# Side-chain swaps at a nanobody–reductase interface

The starting design is a nanobody that sits against a bacterial pyrroline-5-carboxylate reductase catalytic N-terminal domain-containing protein, mainly through CDR3. All structures and outcomes here are computed, not measured.

Target: MKLAFVGGTGPEGLGLAMRMALAGHEVAIGSRSTERGLEGATKVAEKVEGAKTSGGANAEVIPDADVVFLTFPYSGQEATLAALGSALDGKIVCNVVAPLEFQQGVGAVALNVPGNSALQESIKQLPNARIVSAFQNMSAEELQETEHPIDCDVLVCGRDVEAKQVVISLANQIQGVRGVDAGGPSQSRYVEMLTSLLININRKYKTQSSIKLVGLDGGH

Starting nanobody: EVQLVESGGGLVQPGGSLRLSCAASGFDFDDYSMSWVRQAPGKGLEWIGTITNYGSTDYNPSLKSLVTISRDNSKNTLYLQMNSLRAEDTATYYCAAGAAGYATDDVDFLKYWGQGTTVTVSS

A model of the two together, with the target as the first chain:
């Protein structure tokens, strides 16, 4: 498949792109500018031998994509989606956004999102896109360590059943990862909040932790 | 109560140098990448550069030879050193913070902003 990564030049976007390239997908790194997107594509090609990569401005990487990943912070969601507009119409979109901040003396704190979740806000903003959420709970550092598997469940939320199955299939292609259908869009707030919890646990134990749902033996 | 307060702006002659400071409070400075952004009169925002919370820097290629960004996490302070200033460098200079883990060269991804300090380069 061809996968585009909007705002994909940061550690999280690059890490996901590296894992998808390792699985044999073509990856296109999007950024504010063509030059920065091309730099991102070079980083993926340097990390993953034989990777099929391209890079460009966010709008340039979308037309040919089968799936579009949103790999920017919550603070950039409204403006970035407004700028892309109808370019995402009919596309399968994977929203990776976890709304959080870092408070002095506390650590990571999940934001109170007025529209309930970043996923639900993105669906409302772009009603003609097929938006699901996933991957919010994955460490950028572990994603970029492509030499070993990630022991993690990926919780996929959304109303579009076919889009969820595509994203679950992509998650299952990351070595050690299991994609899980976690229900409708309102469930995404719990998964988005989990990111803040995992960050704080990781700081306390000086490690990279993840989650797995005990009791899922592959059944649906 | 997040505050980013820029200082050190003012009038400078062409060819001169200037060092801007940004004092941060109300958030965990060590968890953010810090950026400098400028806006010339009547122009859009132009990203200058970013320094990660670990000290790695990335610069706008067009400004790279003219600027140096540094930070002192013990003082919650970000710095911009500018050299060989020209009239086109006249602008309001902003300090901004974005979360680690994301692209920092997109001003729409910057969460916290200062009020700016004005630099005027006058011949």
């Amino acid at each position: 498949m061809k996968l585009a990564f909007v705002g994909g030049t940061g550690p999280e976007g690059l890490g996901l792109a590296m894992r998808m390239a390792l699985a044999g997908h073509e990856v296109a790194i999007g950024s504010r500018s063509t030059e920065r997107g091309l730099e991102g594509a070079t980083k993926v090609a340097e990390k993953v031998e034989g990777a099929k990569t391209s890079g460009g401005a966010n709008a340039e990487v979308i037309p040919d994509a089968d799936v579009v990943f949103l790999t920017f912070p919550y603070s950039g969601q409204e403006a970035t989606l407004a700028a892309l507009g109808s370019a995402l119409d009919g596309k399968i979109v994977c929203n990776v956004v976890a709304p959080l901040e870092f408070q002095q003396g506390v650590g990571a704190v999940a934001l109170n999102v007025p529209g309930n979740s970043a996923l639900q806000e993105s669906i409302k903003q772009l009603p003609n896109a097929r938006i699901v959420s996933a991957f919010q709970n994955m460490s950028a550092e572990e994603l970029q360590e492509t030499e070993h598997p990630i022991d993690c469940d990926v919780l996929v939320c959304g109303r579009d059943v076919e889009a969820k199955q595509v994203v679950i299939s992509l998650a299952n292609q990351i070595q050690g990862v299991r994609g899980v259908d976690a229900g409708g869009p309102s469930q995404s707030r719990y998964v988005e909040m989990l990111t803040s919890l995992l960050i704080n646990i990781n700081r306390k134990y000086k490690t990279q932790s993840s989650i797995k749902l005990v009791g899922l033996d592959g059944g649906h | 109560e997040v505050q980013l307060v820029e200082s050190g702006g003012g009038l400078v002659q062409p060819g001169g140098s200037l060092r801007l400071s940004c004092a941060a409070s109300g958030f965990d400075f060590d968890d953010y990448s810090m950026s400098w952004v400028r806006q010339a009169p009547g122009k859009g925002l132009e990203w200058i550069g970013t320094i990660t919370n670990y000290g790695s820097t990335d610069y706008n290629p067009s400004l790279k030879s003219l600027v140096t960004i540094s930070r002192d996490n013990s003082k919650n302070t970000l710095y911009l050193q500018m050299n060989s200033l020209r009239a086109e460098d006249t602008a309001t200079y902003y300090c901004a913070a974005g979360a680690a883990g994301y692209a920092t060269d997109d001003v729409d991804f910057l969460k916290y902003w200062g009020q700016g300090t004005t630099v005027t380069v006058s011949s």

Numbering runs sequentially along each chain. In CDR3, Tyr102 and Phe109 lie against target Phe72 and Pro73, while Asp105, Asp106 and Asp108 pair with target arginines. CDR1 meets target Phe102, Gln104 and Arg203, and CDR2 reaches target Arg36. Each mutant is compared with the parent sequence, the best design so far.

## 1. Tyr102→Phe

Binder Tyr102 rests on target Thr71, Phe72 and Pro73. Removing its hydroxyl is predicted to stabilize the complex, and the swap is kept. The ring holds these contacts and adds target Glu12, perhaps fitting better without a polar group to bury. Elsewhere, binder Asp105 gains hydrogen bonds to target Thr9 and Ser31, binder Pro61 meets target Glu35, and binder Lys111 leaves target Ser75.

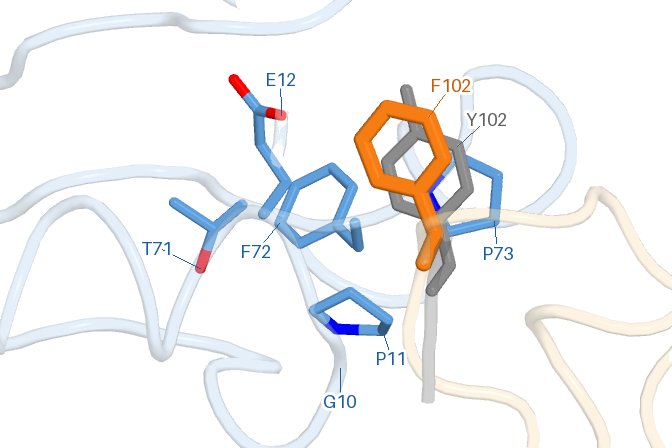
Tyr102→Phe beside target Glu12, Thr71, Phe72 and Pro73, with the old side chain gray, the new one orange and target residues blue. Each close-up shows one of several predicted models, with close polar atoms joined by dashes; the text counts only contacts that most of the models share.

## 2. Phe109→Gly

Binder Phe109 touches target Gly7, Phe72, Pro73 and Gly76, and its backbone hydrogen-bonds to target Ser75. Glycine is predicted to be very damaging, so the parent sequence stands. The mutant cannot be placed reliably on the target, possibly because the ring serves as an anchor.

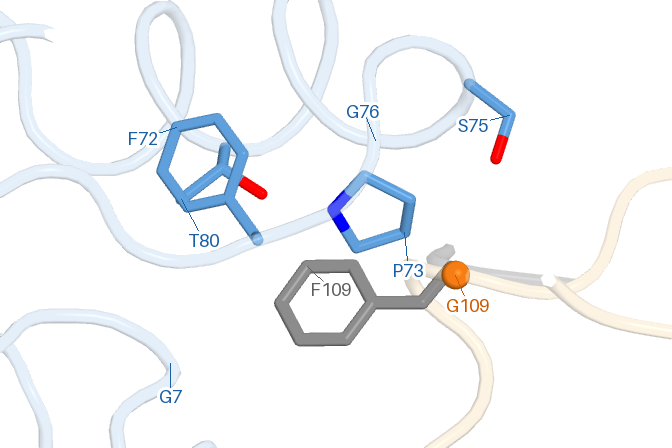
Phe109→Gly, laid onto the parent's pose, near target Gly7, Phe72, Pro73 and Gly76.

## 3. Phe109→Glu

The same ring, lying against target Phe72 and Pro73, gives way to an acidic side chain. This is predicted to destabilize the complex greatly and is dropped. Again no trustworthy arrangement emerges; a charge probably suits this largely nonpolar patch poorly.

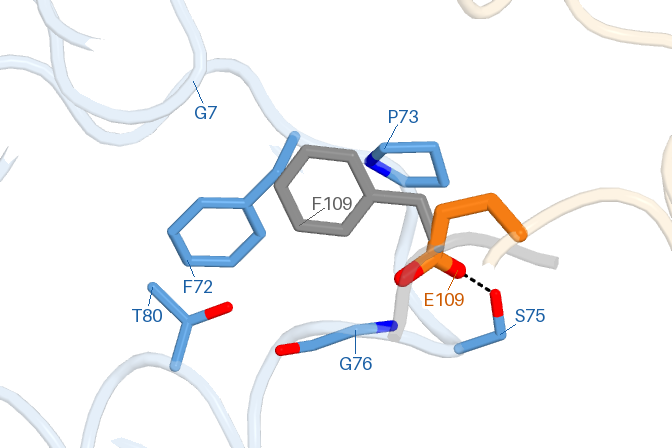
Phe109→Glu near target Gly7, Phe72, Pro73 and Gly76.

## 4. Asp28→Thr

In the parent sequence, Asp28 of CDR1 contacts target Phe102 and Gln104. Threonine is predicted to be helpful and is carried forward. It touches only Gln104, and binder Asp105 loses its hydrogen bond to target Ser31. These contacts do not explain the gain, though a neutral side chain may be easier to shield from water.

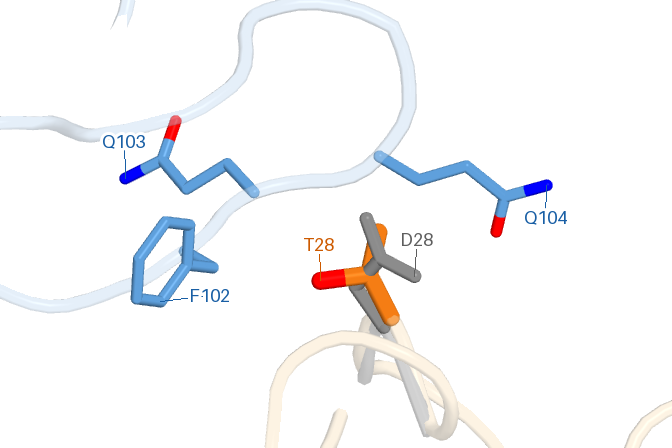
Asp28→Thr beside target Phe102, Gln103 and Gln104.

## 5. Gly101→Ala

Gly101 in CDR3 shares a backbone-to-backbone hydrogen bond with target Glu12. Adding a methyl group is predicted to be advantageous, and alanine joins the parent sequence. The bond persists and no contact is added, so the benefit may come from a less flexible loop.

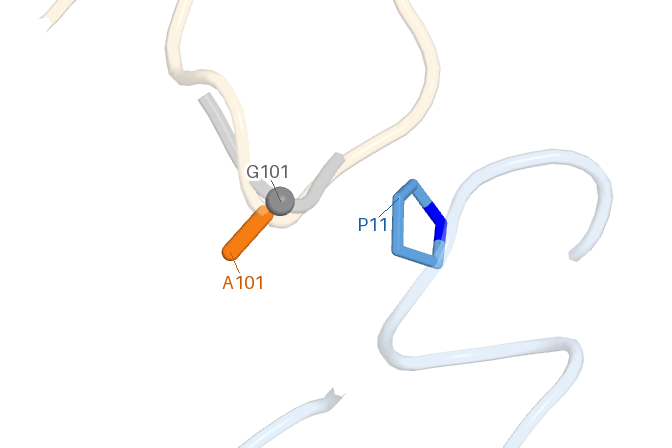
Gly101→Ala beside target Pro11.

## 6. Phe102→Trp

Binder Phe102 lies against target Glu12, Thr71, Phe72 and Pro73. Tryptophan is predicted to be tolerated without real gain, so phenylalanine stays. The larger ring also reaches target Val96, while binder Phe109 loses its backbone bond to target Ser75. The two effects may cancel.

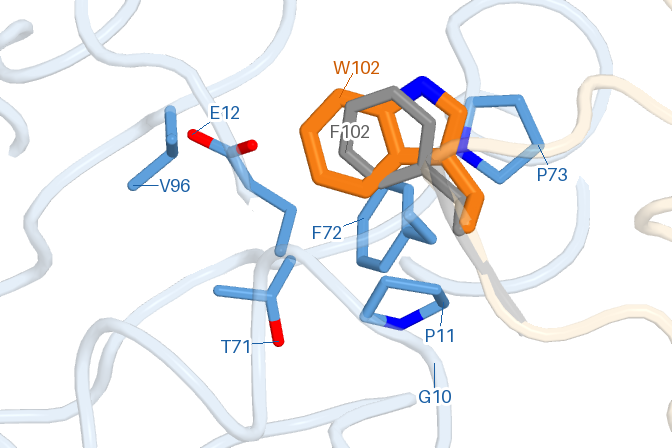
Phe102→Trp among target Glu12, Thr71, Phe72, Pro73 and Val96.

## 7. Thr52→Ser + Tyr54→Gly

Neither of these CDR2 residues touches the target consistently. Together the swaps are predicted to stabilize the complex, and both are kept. The new residues make no lasting contact either, leaving the gain unexplained. The loop's shape may change, but neither swap can be credited alone.

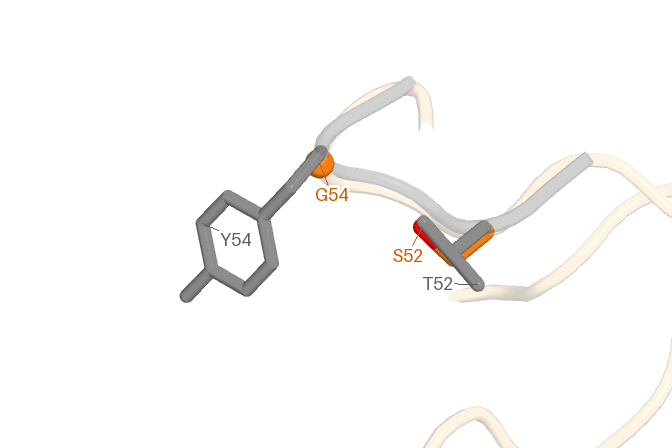
Thr52→Ser + Tyr54→Gly, with no target residue close enough to draw.

## 8. Phe109→Gly

In the updated parent sequence, Phe109 still covers target Gly7, Phe72, Pro73 and Gly76. Glycine is predicted to be very harmful here too and is discarded. The backbone bond to target Ser75 survives, and binder Ala103 gains contact with target Thr9, but the ring's packing is gone. This suggests that the backbone bond cannot do the position's work alone.

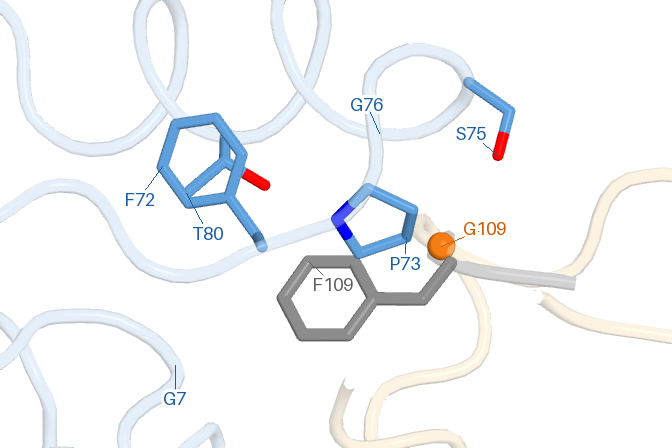
Phe109→Gly beside target Phe72, Pro73, Ser75 and Gly76.

## 9. Asp31→Tyr

Asp31 in CDR1 leans on target Phe102 and forms a salt bridge with target Arg203. Tyrosine is predicted to destabilize the complex, so aspartate remains. The new side chain touches both residues and hydrogen-bonds to Arg203, which may be a poor exchange for a charge pair. Binder Thr28 also loses contact with target Gln104.

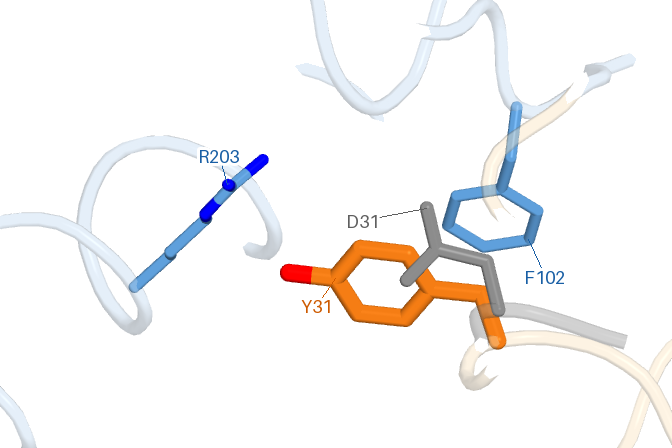
Asp31→Tyr beside target Phe102 and Arg203.

## 10. Phe109→Met

Methionine replaces the binder ring that sits on target Gly7, Phe72, Pro73 and Gly76. The swap is predicted to be severely damaging and is not kept. Methionine retains target Phe72, Pro73 and the Ser75 bond and adds Thr80, but misses both glycines. Binder Asp108 also leaves target Ala79. A flexible chain probably cannot cover this surface as a flat ring does.

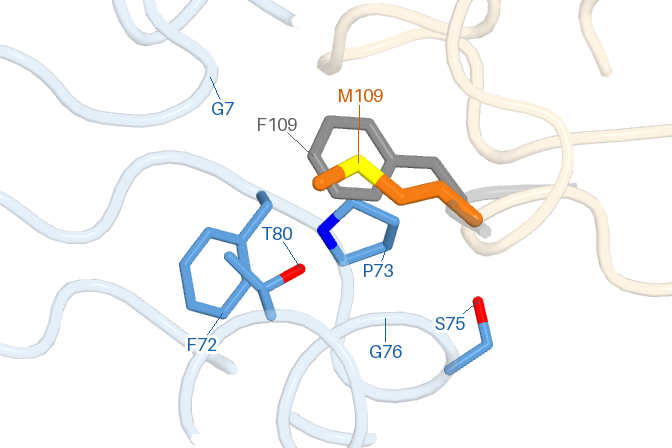
Phe109→Met near target Gly7, Phe72, Pro73, Gly76 and Thr80.

## 11. Asp31→Trp + Phe102→Met

Binder Asp31 meets target Phe102 and Arg203, while binder Phe102 contacts target Glu12, Thr71, Phe72 and Pro73. The pair is predicted to be harmless but no better, and the parent sequence stands. Met102 keeps the ring's partners. Trp31 gives up the salt bridge but lies against target Phe102, Ile199 and Arg203, while binder Thr28 loses target Gln104. Broader packing may offset the lost charge, although the swaps cannot be separated.

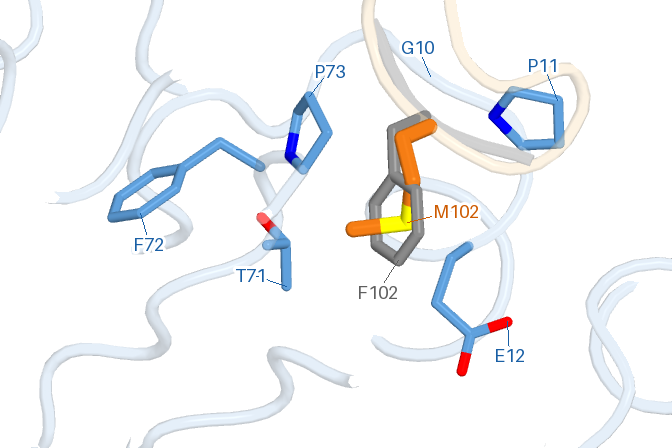
Phe102→Met beside target Glu12, Thr71, Phe72 and Pro73.

## 12. Phe109→Tyr

This swap adds a hydroxyl to the ring facing target Gly7, Phe72, Pro73 and Gly76. It is predicted to be tolerated, with no clear advantage, so phenylalanine is retained. Tyrosine preserves all these contacts and the backbone bond to target Ser75, suggesting that aromatic shape is what matters.

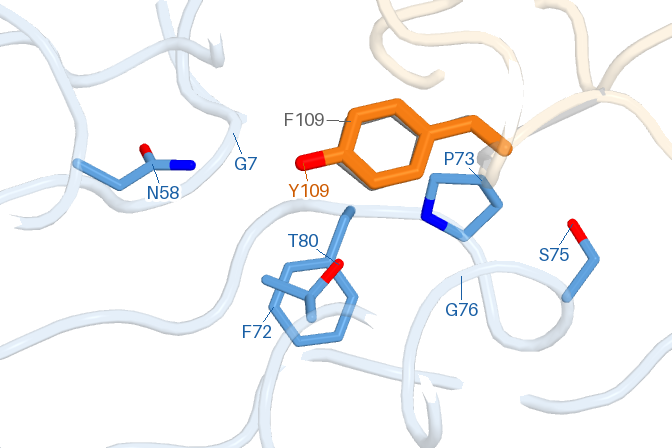
Phe109→Tyr among target Gly7, Asn58, Phe72, Pro73 and Gly76.

## 13. Ala99→Phe + Phe109→Val

In CDR3, Ala99 only grazes target Pro73, while Phe109 spans target Gly7, Phe72, Pro73 and Gly76. The combination is predicted to be harmful and is set aside. Phe99 reaches target Pro73, Leu100, Glu101 and Phe102, but Val109 loses target Gly7 and Phe72, and binder Asp105 loses its bond to target Thr9. The added ring may compensate only partly for the one removed.

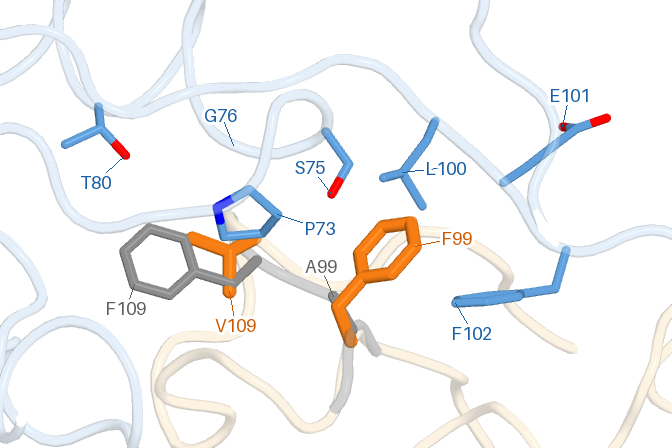
Ala99→Phe + Phe109→Val near target Pro73, Gly76, Leu100, Glu101 and Phe102.

## 14. Asp58→Thr + Tyr112→Phe

Asp58 in CDR2 forms a salt bridge with target Arg36, close to the like-charged target Glu39. Tyr112 in CDR3 brushes target Glu101. This mutant is predicted to destabilize the complex and is not adopted. Neither new residue holds a steady contact. Losing the bridge may outweigh any relief of repulsion, though the missing hydroxyl could also contribute.

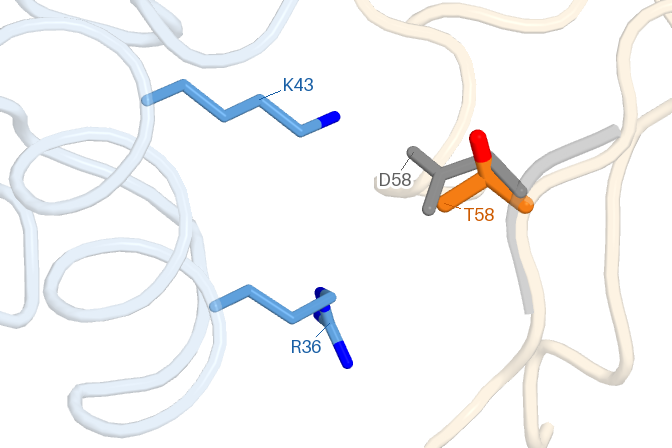
Asp58→Thr near target Arg36 and Lys43.

## What this target wants

The best design is mutant 7, carrying Asp28→Thr + Thr52→Ser + Tyr54→Gly + Gly101→Ala + Tyr102→Phe. It is predicted to form a far more stable complex than the start, with a confidently modelled interface.

Final nanobody: EVQLVESGGGLVQPGGSLRLSCAASGFTFDDYSMSWVRQAPGKGLEWIGTISNGGSTDYNPSLKSLVTISRDNSKNTLYLQMNSLRAEDTATYYCAAGAAAFATDDVDFLKYWGQGTTVTVSS

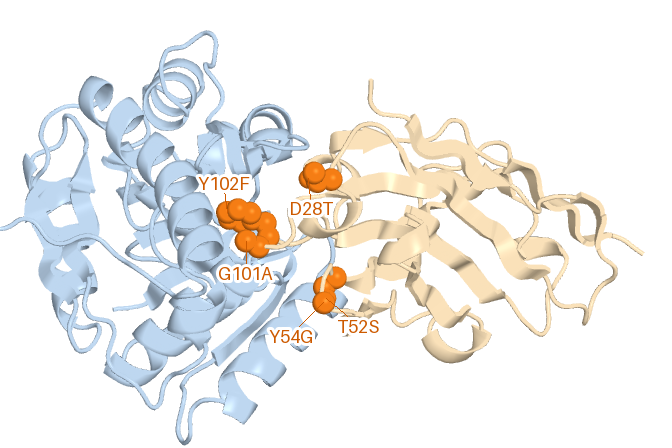
The final complex, with the target pale blue, the binder pale orange and side chains that differ from the start as orange spheres.

The predictions most clearly favor phenylalanine or tyrosine at binder position 109, against target Phe72 and Pro73. They strongly disfavor glycine, glutamate and methionine there, and the mutant containing valine also loses ground. Binder position 102 is more forgiving: phenylalanine is preferred to tyrosine, tryptophan is tolerated, and so is methionine alongside Trp31.

Around this core, the favored design offers aspartates to target arginines: Asp58 and Asp105 to Arg36, Asp106 and Asp108 to Arg32, and Asp31 to Arg203. The CDR3 aspartates are never varied, so their importance is inferred from contacts alone. The predictions argue against Tyr31 and against Thr58 paired with Phe112. They favor Thr28, Ala101 and Ser52 together with Gly54, small residues that appear to help without adding contacts.